The target was ubiquinone biosynthesis O-methyltransferase from *Pelagibacter ubique*.

Target sequence: MNSINKKEIEKFSKIAEEWWDPNGKFKPLHNFNPIRIRYIKENIIKDFKIRSSDKPLKNIKLLDIGCGGGLLSEPMCRLGASVVGIDASKKNIEVAKFHAKKNKLKIDYKVASPEMLKDKKKFDVILNMEIVEHVNDIDFFIKESSKLLKKNGIMFIATLNKTLKSYVFAIVGAEYILKWLPIGTHDWEKFVKPSELIDISKKNNLSLKKLDGMNFNILDNSWKVTNDTSVNYITKFIKN

Starting minibinder sequence: DLFSEVSRIFDETDDPAEAFRELIKALVEHAIDNGVSPKETARLARAIYEVFLRELEEEERRRR

Co-folded model of the target and the binder:
């Protein structure tokens, strides 16, 4: 902090408040985050046969690709995981570092893409959450992500399905009518069908183990894991 | 609200053409109610039609 003037500290604090405000610009992601955390936690515990504890992920090395402001990285760290978070945006990484330090969390954040990581160490778990619909080349991205995963490691990929229903909910409703998200946040042409993702992953030694939908339940005002993958879905792959 | 109405249309309407009609009506009404300009509302309606048509064409290819 000695090399950072007071104006820079104030700037990062304001940007961190924006990212981490559950009722602000990133409200949809904050509402969605608890079900994602639970899904990831429970599947890791089950697959690695971890005994119940308050730090169940303490022996798990986890890479969060496209970590943004750290909304998944911080919960994983609180569960005990050794977390590396990468994002192409310097601004996002500075926000994530500031917020993690403020909350006394030790997370290794880097401005990087998967192909830029030169570490010889590989990860037990990789998160590709809401990122594949934004990359230029999904085949290359999955290939490079898979190289960072240990044999028998878990890759979670969550994204939007390419359907009329997802277009209506994610773009027409969320961006144009309700303005929950800026117009242009999503490009429906970059949405990924589950079959397409499975085929790409298989070419990279990733076997599908689970495919689930995440749907908003109006009756209890919450997100639920369901069998309906028509809008969005999450996959669990195991590296062979 | 908007998502409840749209969900109901997708869940309760079996005929694709009838579902599309109800969907366009609901989305256009909500766009207007939320201050979306007439020009942008028309563009949204056109975009929804194009996505719907592509899904119909894909379904026809799968049946063959």
């Amino acid at each position: 902090m000695n090399s950072i003037n007071k104006k820079e500290i104030e700037k990062f604090s304001k940007i961190a408040e924006e990212w981490w405000d559950p009722n602000g610009k990133f409200k949809p992601l904050h509402n969605f985050n608890p079900i994602r955390i639970r899904y990831i936690k429970e599947n890791i515990i089950k697959d690695f046969k971890i005994r119940s504890s308050d730090k169940p992920l303490k022996n798990i090395k986890l890479l969060d690709i496209g970590c943004g402001g750290g909304l998944l990285s911080e919960p994983m760290c609180r569960l005990g995981a050794s977390v590396v978070g990468i994002d192409a945006s310097k601004k996002n990484i500075e926000v994530a570092k500031f917020h993690a330090k403020k909350n006394k969390l030790k997370i290794d954040y880097k401005v990087a893409s998967p192909e830029m990581l030169k570490d010889k160490k590989k990860f037990d778990v990789i998160l590709n959450m809401e990122i594949v619909e934004h990359v230029n080349d999904i085949d290359f991205f999955i290939k490079e992500s898979s190289k960072l995963l240990k044999k028998n490691g878990i890759m979670f990929i969550a994204t939007l399905n390419k359907t009329l229903k997802s277009y209506v909910f994610a773009i027409v409703g969320a961006e144009y009518i309700l303005k929950w998200l800026p117009i242009g946040t999503h490009d429906w042409e970059k949405f990924v069908k589950p079959s397409e993702l499975i085929d790409i992953s298989k070419k990279n030694n990733l076997s599908l183990k689970k495919l689930d939908g995440m749907n908003f339940n109006i009756l209890d005002n919450s997100w639920k894991v369901t069998n309906d993958t028509s809008v969005n879905y999450i996959t669990k792959f195991i590296k062979n | 609200d908007l998502f409840s109405e749209v969900s109901r249309i997708f869940d309760e309407t079996d005929d694709p053409a009838e579902a599309f009609r109800e969907l366009i009506k609901a989305l256009v009404e909500h766009a207007i109610d939320n201050g979306v300009s007439p020009k942008e509302t028309a563009r949204l309606a056109r975009a929804i039609y194009e996505v719907f048509l592509r899904e119909l064409e894909e379904e026809e290819r799968r049946r063959r």

None of these binders was made or assayed, and all structures and outcomes are computed predictions.

## Round 1: positions 54 and 56

The binder received R to E at position 54 and L to A at position 56. R54 lay against the target's W188, salt-bridged to E189 and near the like-charged K162, while L56 had no stable target contact. Predicted affinity hardly moved, and the starting design remained the baseline. E54 hydrogen-bonded to W188 but faced the negative E189, so gains and losses may have cancelled.

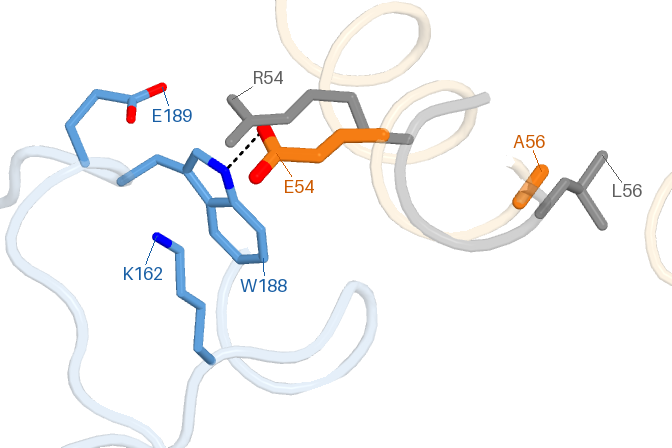
R to E at position 54 and L to A at position 56, with old side chains gray, new ones orange and target K162, W188 and E189 blue. Throughout, dashed lines are the polar contacts of just the one model drawn; the text goes by what most predictions agree on, which may be fewer bonds.

## Round 2: position 47

A to S at position 47 altered a binder residue resting against the target's Y167. The design came out ahead in the prediction and became the baseline. Serine kept the contact and added a hydrogen bond to Y167, probably helping by supplying a polar partner with little extra bulk.

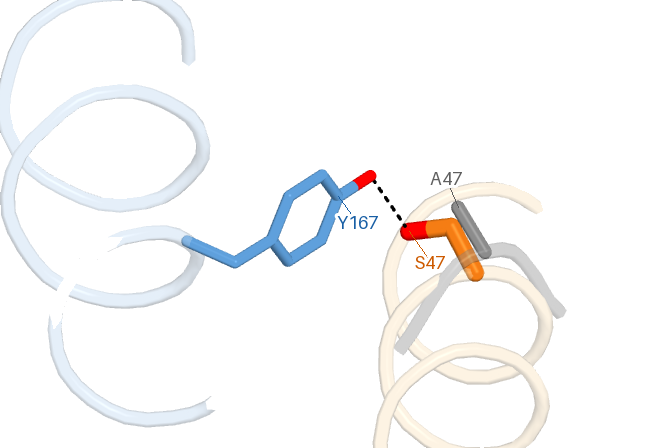
A to S at position 47, beside target Y167.

## Round 3: position 54

R to W at position 54 replaced the arginine neighbouring the target's K162, W188 and E189. A slight predicted gain followed, and the change was kept. Tryptophan lay against target K162, W188 and K193. Its broad, uncharged ring, free of repulsion from K162, may have just outweighed the lost salt bridge.

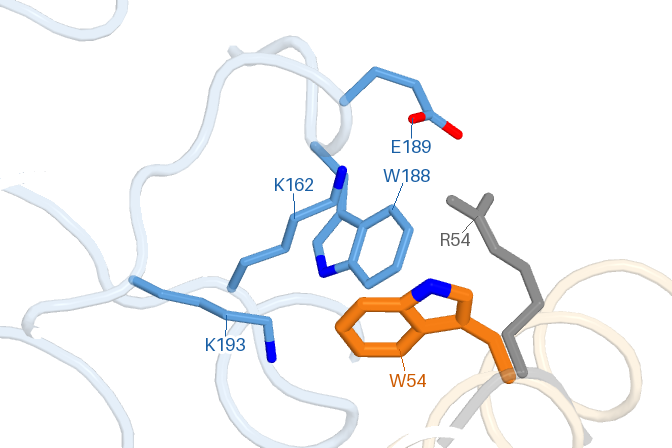
R to W at position 54, among target K162, W188, E189 and K193.

## Round 4: position 40

The next change was E to T at position 40, where the binder touched the target's Y176. It was predicted to be harmless but no improvement, and was not retained. Threonine also reached Y176, suggesting that this contact did not need a charge.

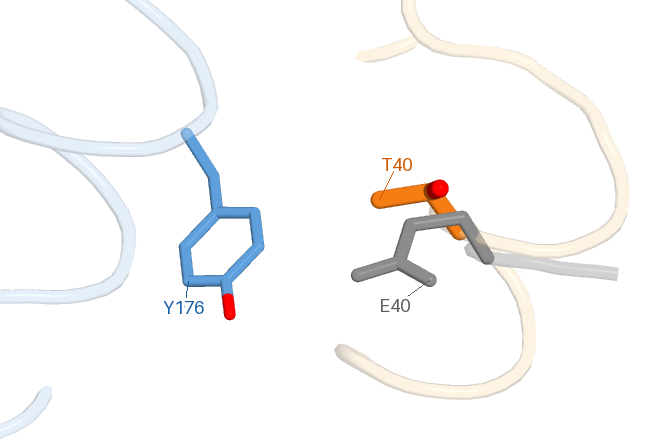
E to T at position 40, beside target Y176.

## Round 5: positions 3 and 6

The binder's first helix received F to Y at position 3 and V to L at position 6. F3 touched target F169, G173, A174, L178 and W180, and V6 touched V168 and F169. Predicted affinity rose, and both changes entered the baseline.

Y3 kept most of the ring's contacts and hydrogen-bonded to the target backbone at F169 and A174, while L6 kept valine's partners. The hydroxyl may have anchored the ring, or leucine may have filled the space better, but their contributions were not separated.

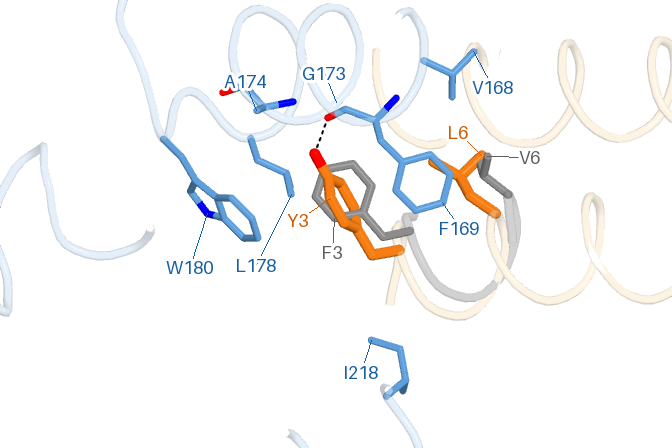
F to Y at position 3 and V to L at position 6, with target V168, F169, G173, A174, L178 and W180.

## Round 6: positions 30 and 54

H to F at position 30 was paired with W to E at position 54. H30 only grazed the target's I177, whereas W54 covered K162, W188 and K193. The predicted loss was large, and both were discarded. F30 settled against I177, but E54 lost the lysine contacts and approached the target's E189. Charge repulsion plausibly contributed, although glutamate had been tolerated in round 1 and F30 could share responsibility.

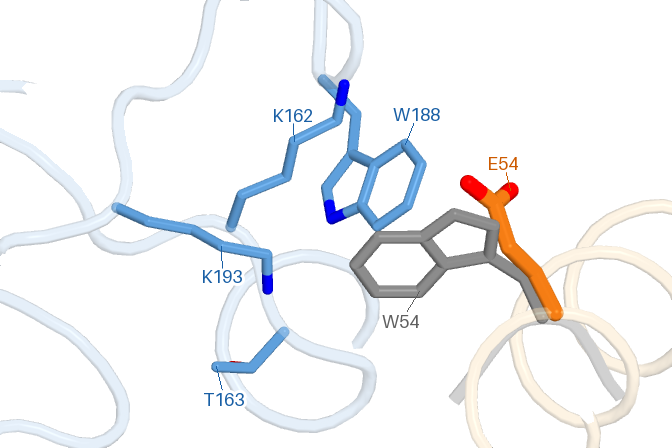
W to E at position 54, with target K162, T163, W188 and K193.

## Round 7: position 20

F to T at position 20 changed a second-helix residue with no lasting target contact. By the model, this design was less likely to bind, so the baseline stood. T20 brushed the target's L164, and the binder's L23 lost target V168, though other contacts appeared. The phenylalanine may have supported the binder's own fold.

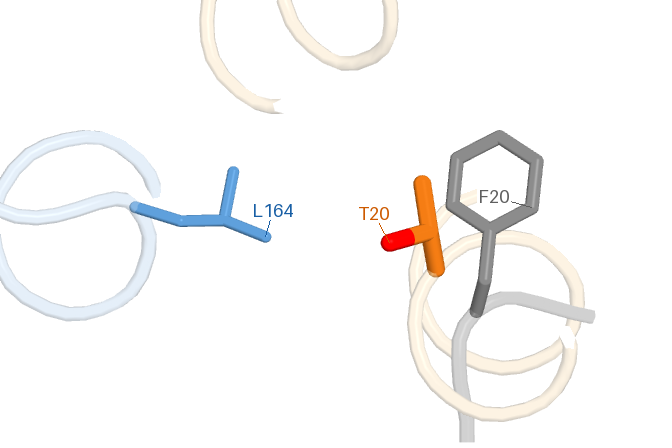
F to T at position 20, near target L164.

## Round 8: positions 55 and 58

This round combined E to D at position 55 with E to A at position 58. E55 touched the target's L164 and hydrogen-bonded to its backbone, while E58 scarcely reached K193. The pair was predicted to be harmful and was dropped. D55 still touched L164 but lacked the hydrogen bond, and A58 had no steady partner. Shorter reach at either position might explain the loss.

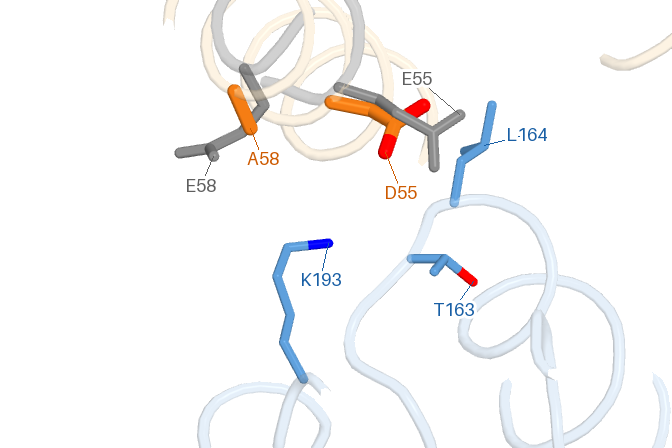
E to D at position 55 and E to A at position 58, with target T163, L164 and K193.

## Round 9: positions 48 and 64

I to V at position 48 came with R to Q at position 64. In the baseline, I48 contacted the target's V172, and the terminal R64 had no regular partner. The result was a predicted gain, and both were carried forward. V48 met target Y167 and V168 instead, while Q64 remained unengaged. The smaller valine perhaps seated better, though removing a positive charge could also have mattered.

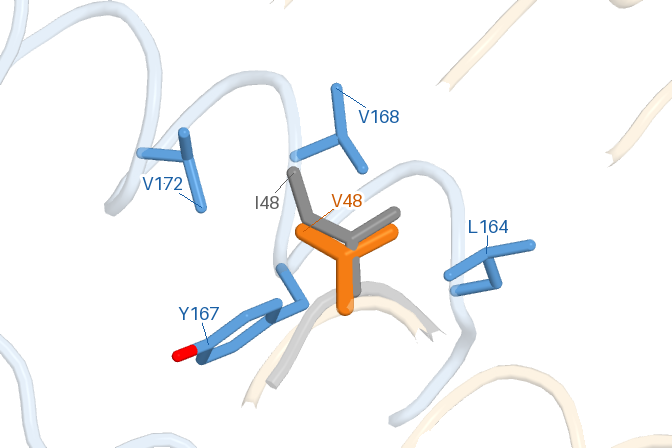
I to V at position 48, among target L164, Y167, V168 and V172.

## Round 10: positions 34 and 54

N to M at position 34 accompanied W to E at position 54. N34 had rested on the target's I177, and W54 on K162, W188 and K193. The design came out far behind in the prediction and was set aside. It could not be placed reliably on the target, so contacts could not explain the loss.

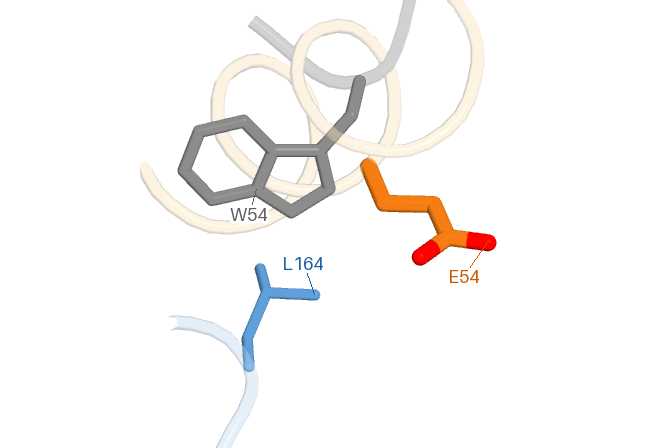
W to E at position 54, with target L164 and the old binder overlaid on the new pose.

## Round 11: position 40

E to T at position 40 was tried on the newer baseline, where E40 still met the target's Y176. The prediction was essentially level, and glutamate stayed. Threonine preserved the contact, and new contacts elsewhere, including binder H30 with target I177, apparently added little overall.

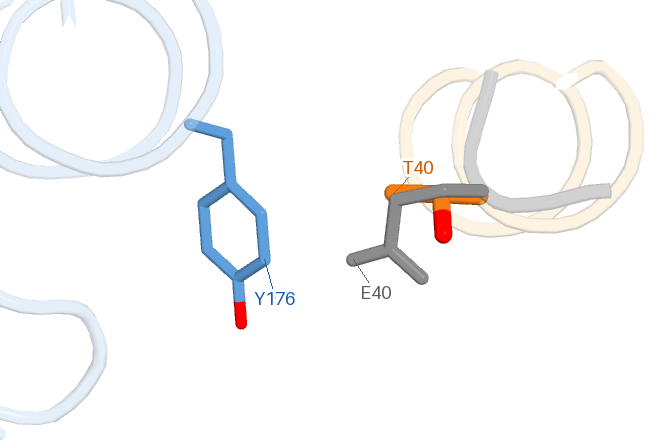
Target Y176 and the change from E to T at position 40.

## Round 12: positions 7 and 27

The changes were S to I at position 7 and L to K at position 27. S7 lightly touched the target's F169, and L27 sat against V168 and V172. Predicted affinity fell sharply, and neither was kept. No dependable bound arrangement emerged. Burying a charged lysine against nonpolar valines was a likely cause, although its effect was not isolated.

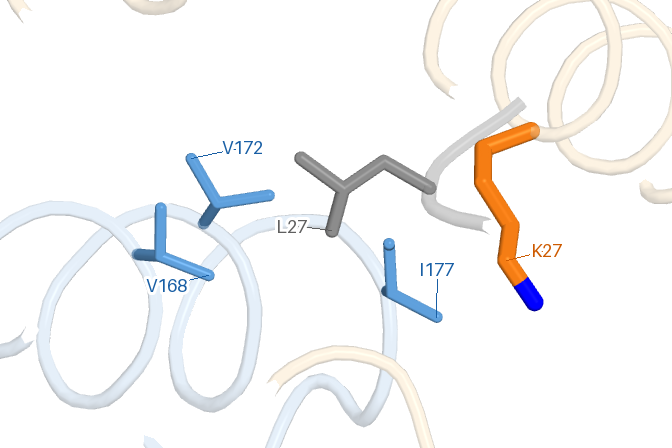
L to K at position 27, with target V168, V172 and I177.

## Round 13: positions 54 and 55

W to E at position 54 was joined by E to D at position 55. W54 spanned the target's K162, W188 and K193, and E55 bonded to the L164 backbone. The model made this variant far less likely to bind, leaving the baseline unchanged.

D55 kept the hydrogen bond this time, but E54 lost tryptophan's contacts and lay near target E189. Binder E40 and L44 also lost target Y176 and V172, respectively, suggesting a disturbance along the third helix.

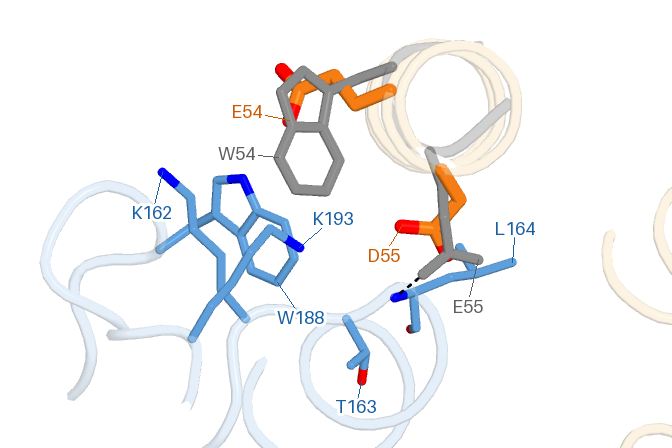
W to E at position 54 and E to D at position 55, with target K162, T163, L164, W188 and K193.

## Round 14: positions 25 and 40

K to R at position 25 was combined with E to T at position 40. K25 made no consistent target contact, and E40 adjoined the target's Y176. There was no clear predicted gain or loss, and neither was adopted. R25 remained unengaged and T40 retained Y176, which probably left the interface much as before.

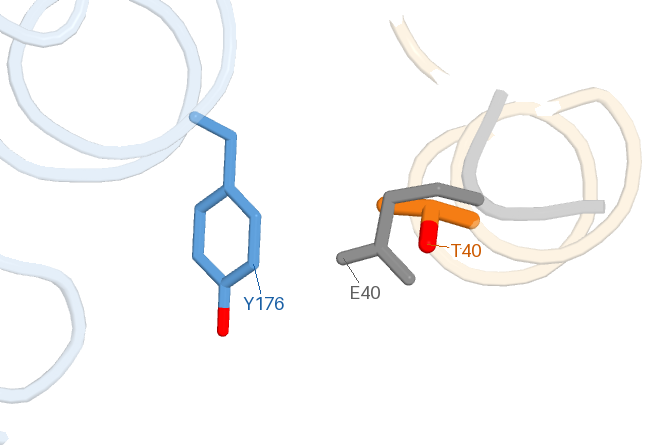
E to T at position 40, shown with target Y176.

## Round 15: position 52

F to G at position 52 removed a binder ring that leaned on the target's L164. This was predicted to be very harmful and was rejected. The model found no trustworthy placement for the binder. Glycine offers no side chain for packing and tends to destabilize helices, and either effect could have been responsible.

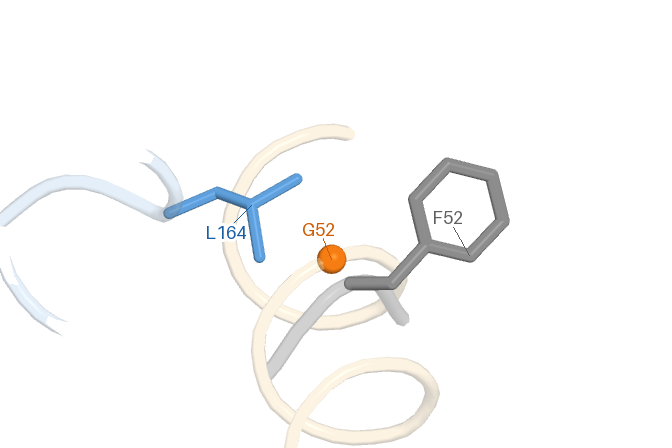
F to G at position 52, with target L164.

## Round 16: position 3

Y to Q at position 3 replaced the tyrosine that lay among target F169, G173, L178 and W180 and bonded to the backbone of F169 and A174. Predicted affinity fell, so tyrosine stayed. Glutamine touched only target W180 and I218 and lacked the backbone bonds, suggesting that a polar group without the ring was insufficient.

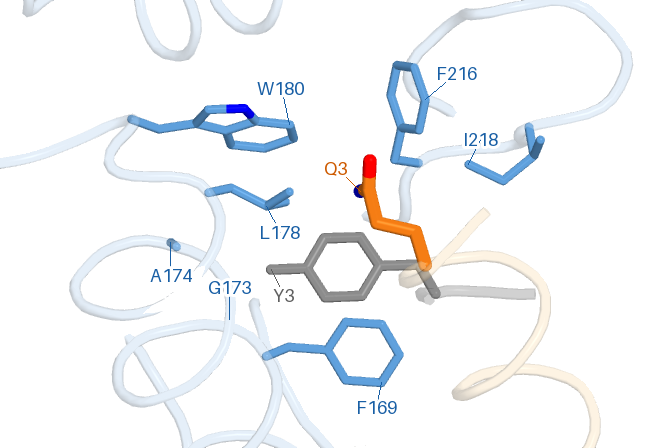
Y to Q at position 3, with target F169, G173, A174, L178, W180 and I218.

## The final design and what the predictions favored

The best design arose in round 9 and came out far ahead of the start in the prediction, with a confidently modelled interface. It carried the new residues Y3, L6, S47, V48, W54 and Q64.

Final sequence: DLYSELSRIFDETDDPAEAFRELIKALVEHAIDNGVSPKETARLARSVYEVFLWELEEEERRRQ

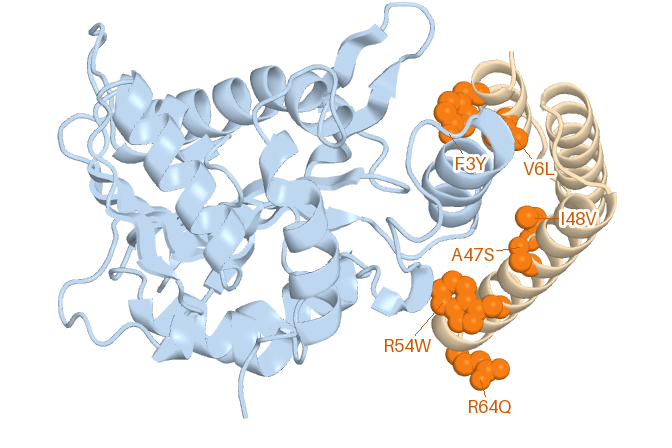
The final complex, with the target pale blue, the binder pale orange and side chains differing from the start as orange spheres.

The predictions favored a nonpolar binder face, built from L2, L6, F10, L23, L27, L44, V48, V51 and F52, over the target's helical stretch from L164 to L178. Well-placed hydrogen bonds complemented it: tyrosine at binder position 3 to the target backbone, a small serine at 47 to target Y167, and glutamate at 55 to the backbone of target L164. At position 54, a large aromatic against target W188 and its neighbouring lysines was slightly preferred to arginine, while position 40 accepted glutamate or threonine.

The predictions disfavored losing the binder's rings at positions 3, 20 and 52, even though F20 made no steady target contact. They also argued against lysine at 27 and against exchanging tryptophan for glutamate at 54, although those large losses were seen only alongside other changes.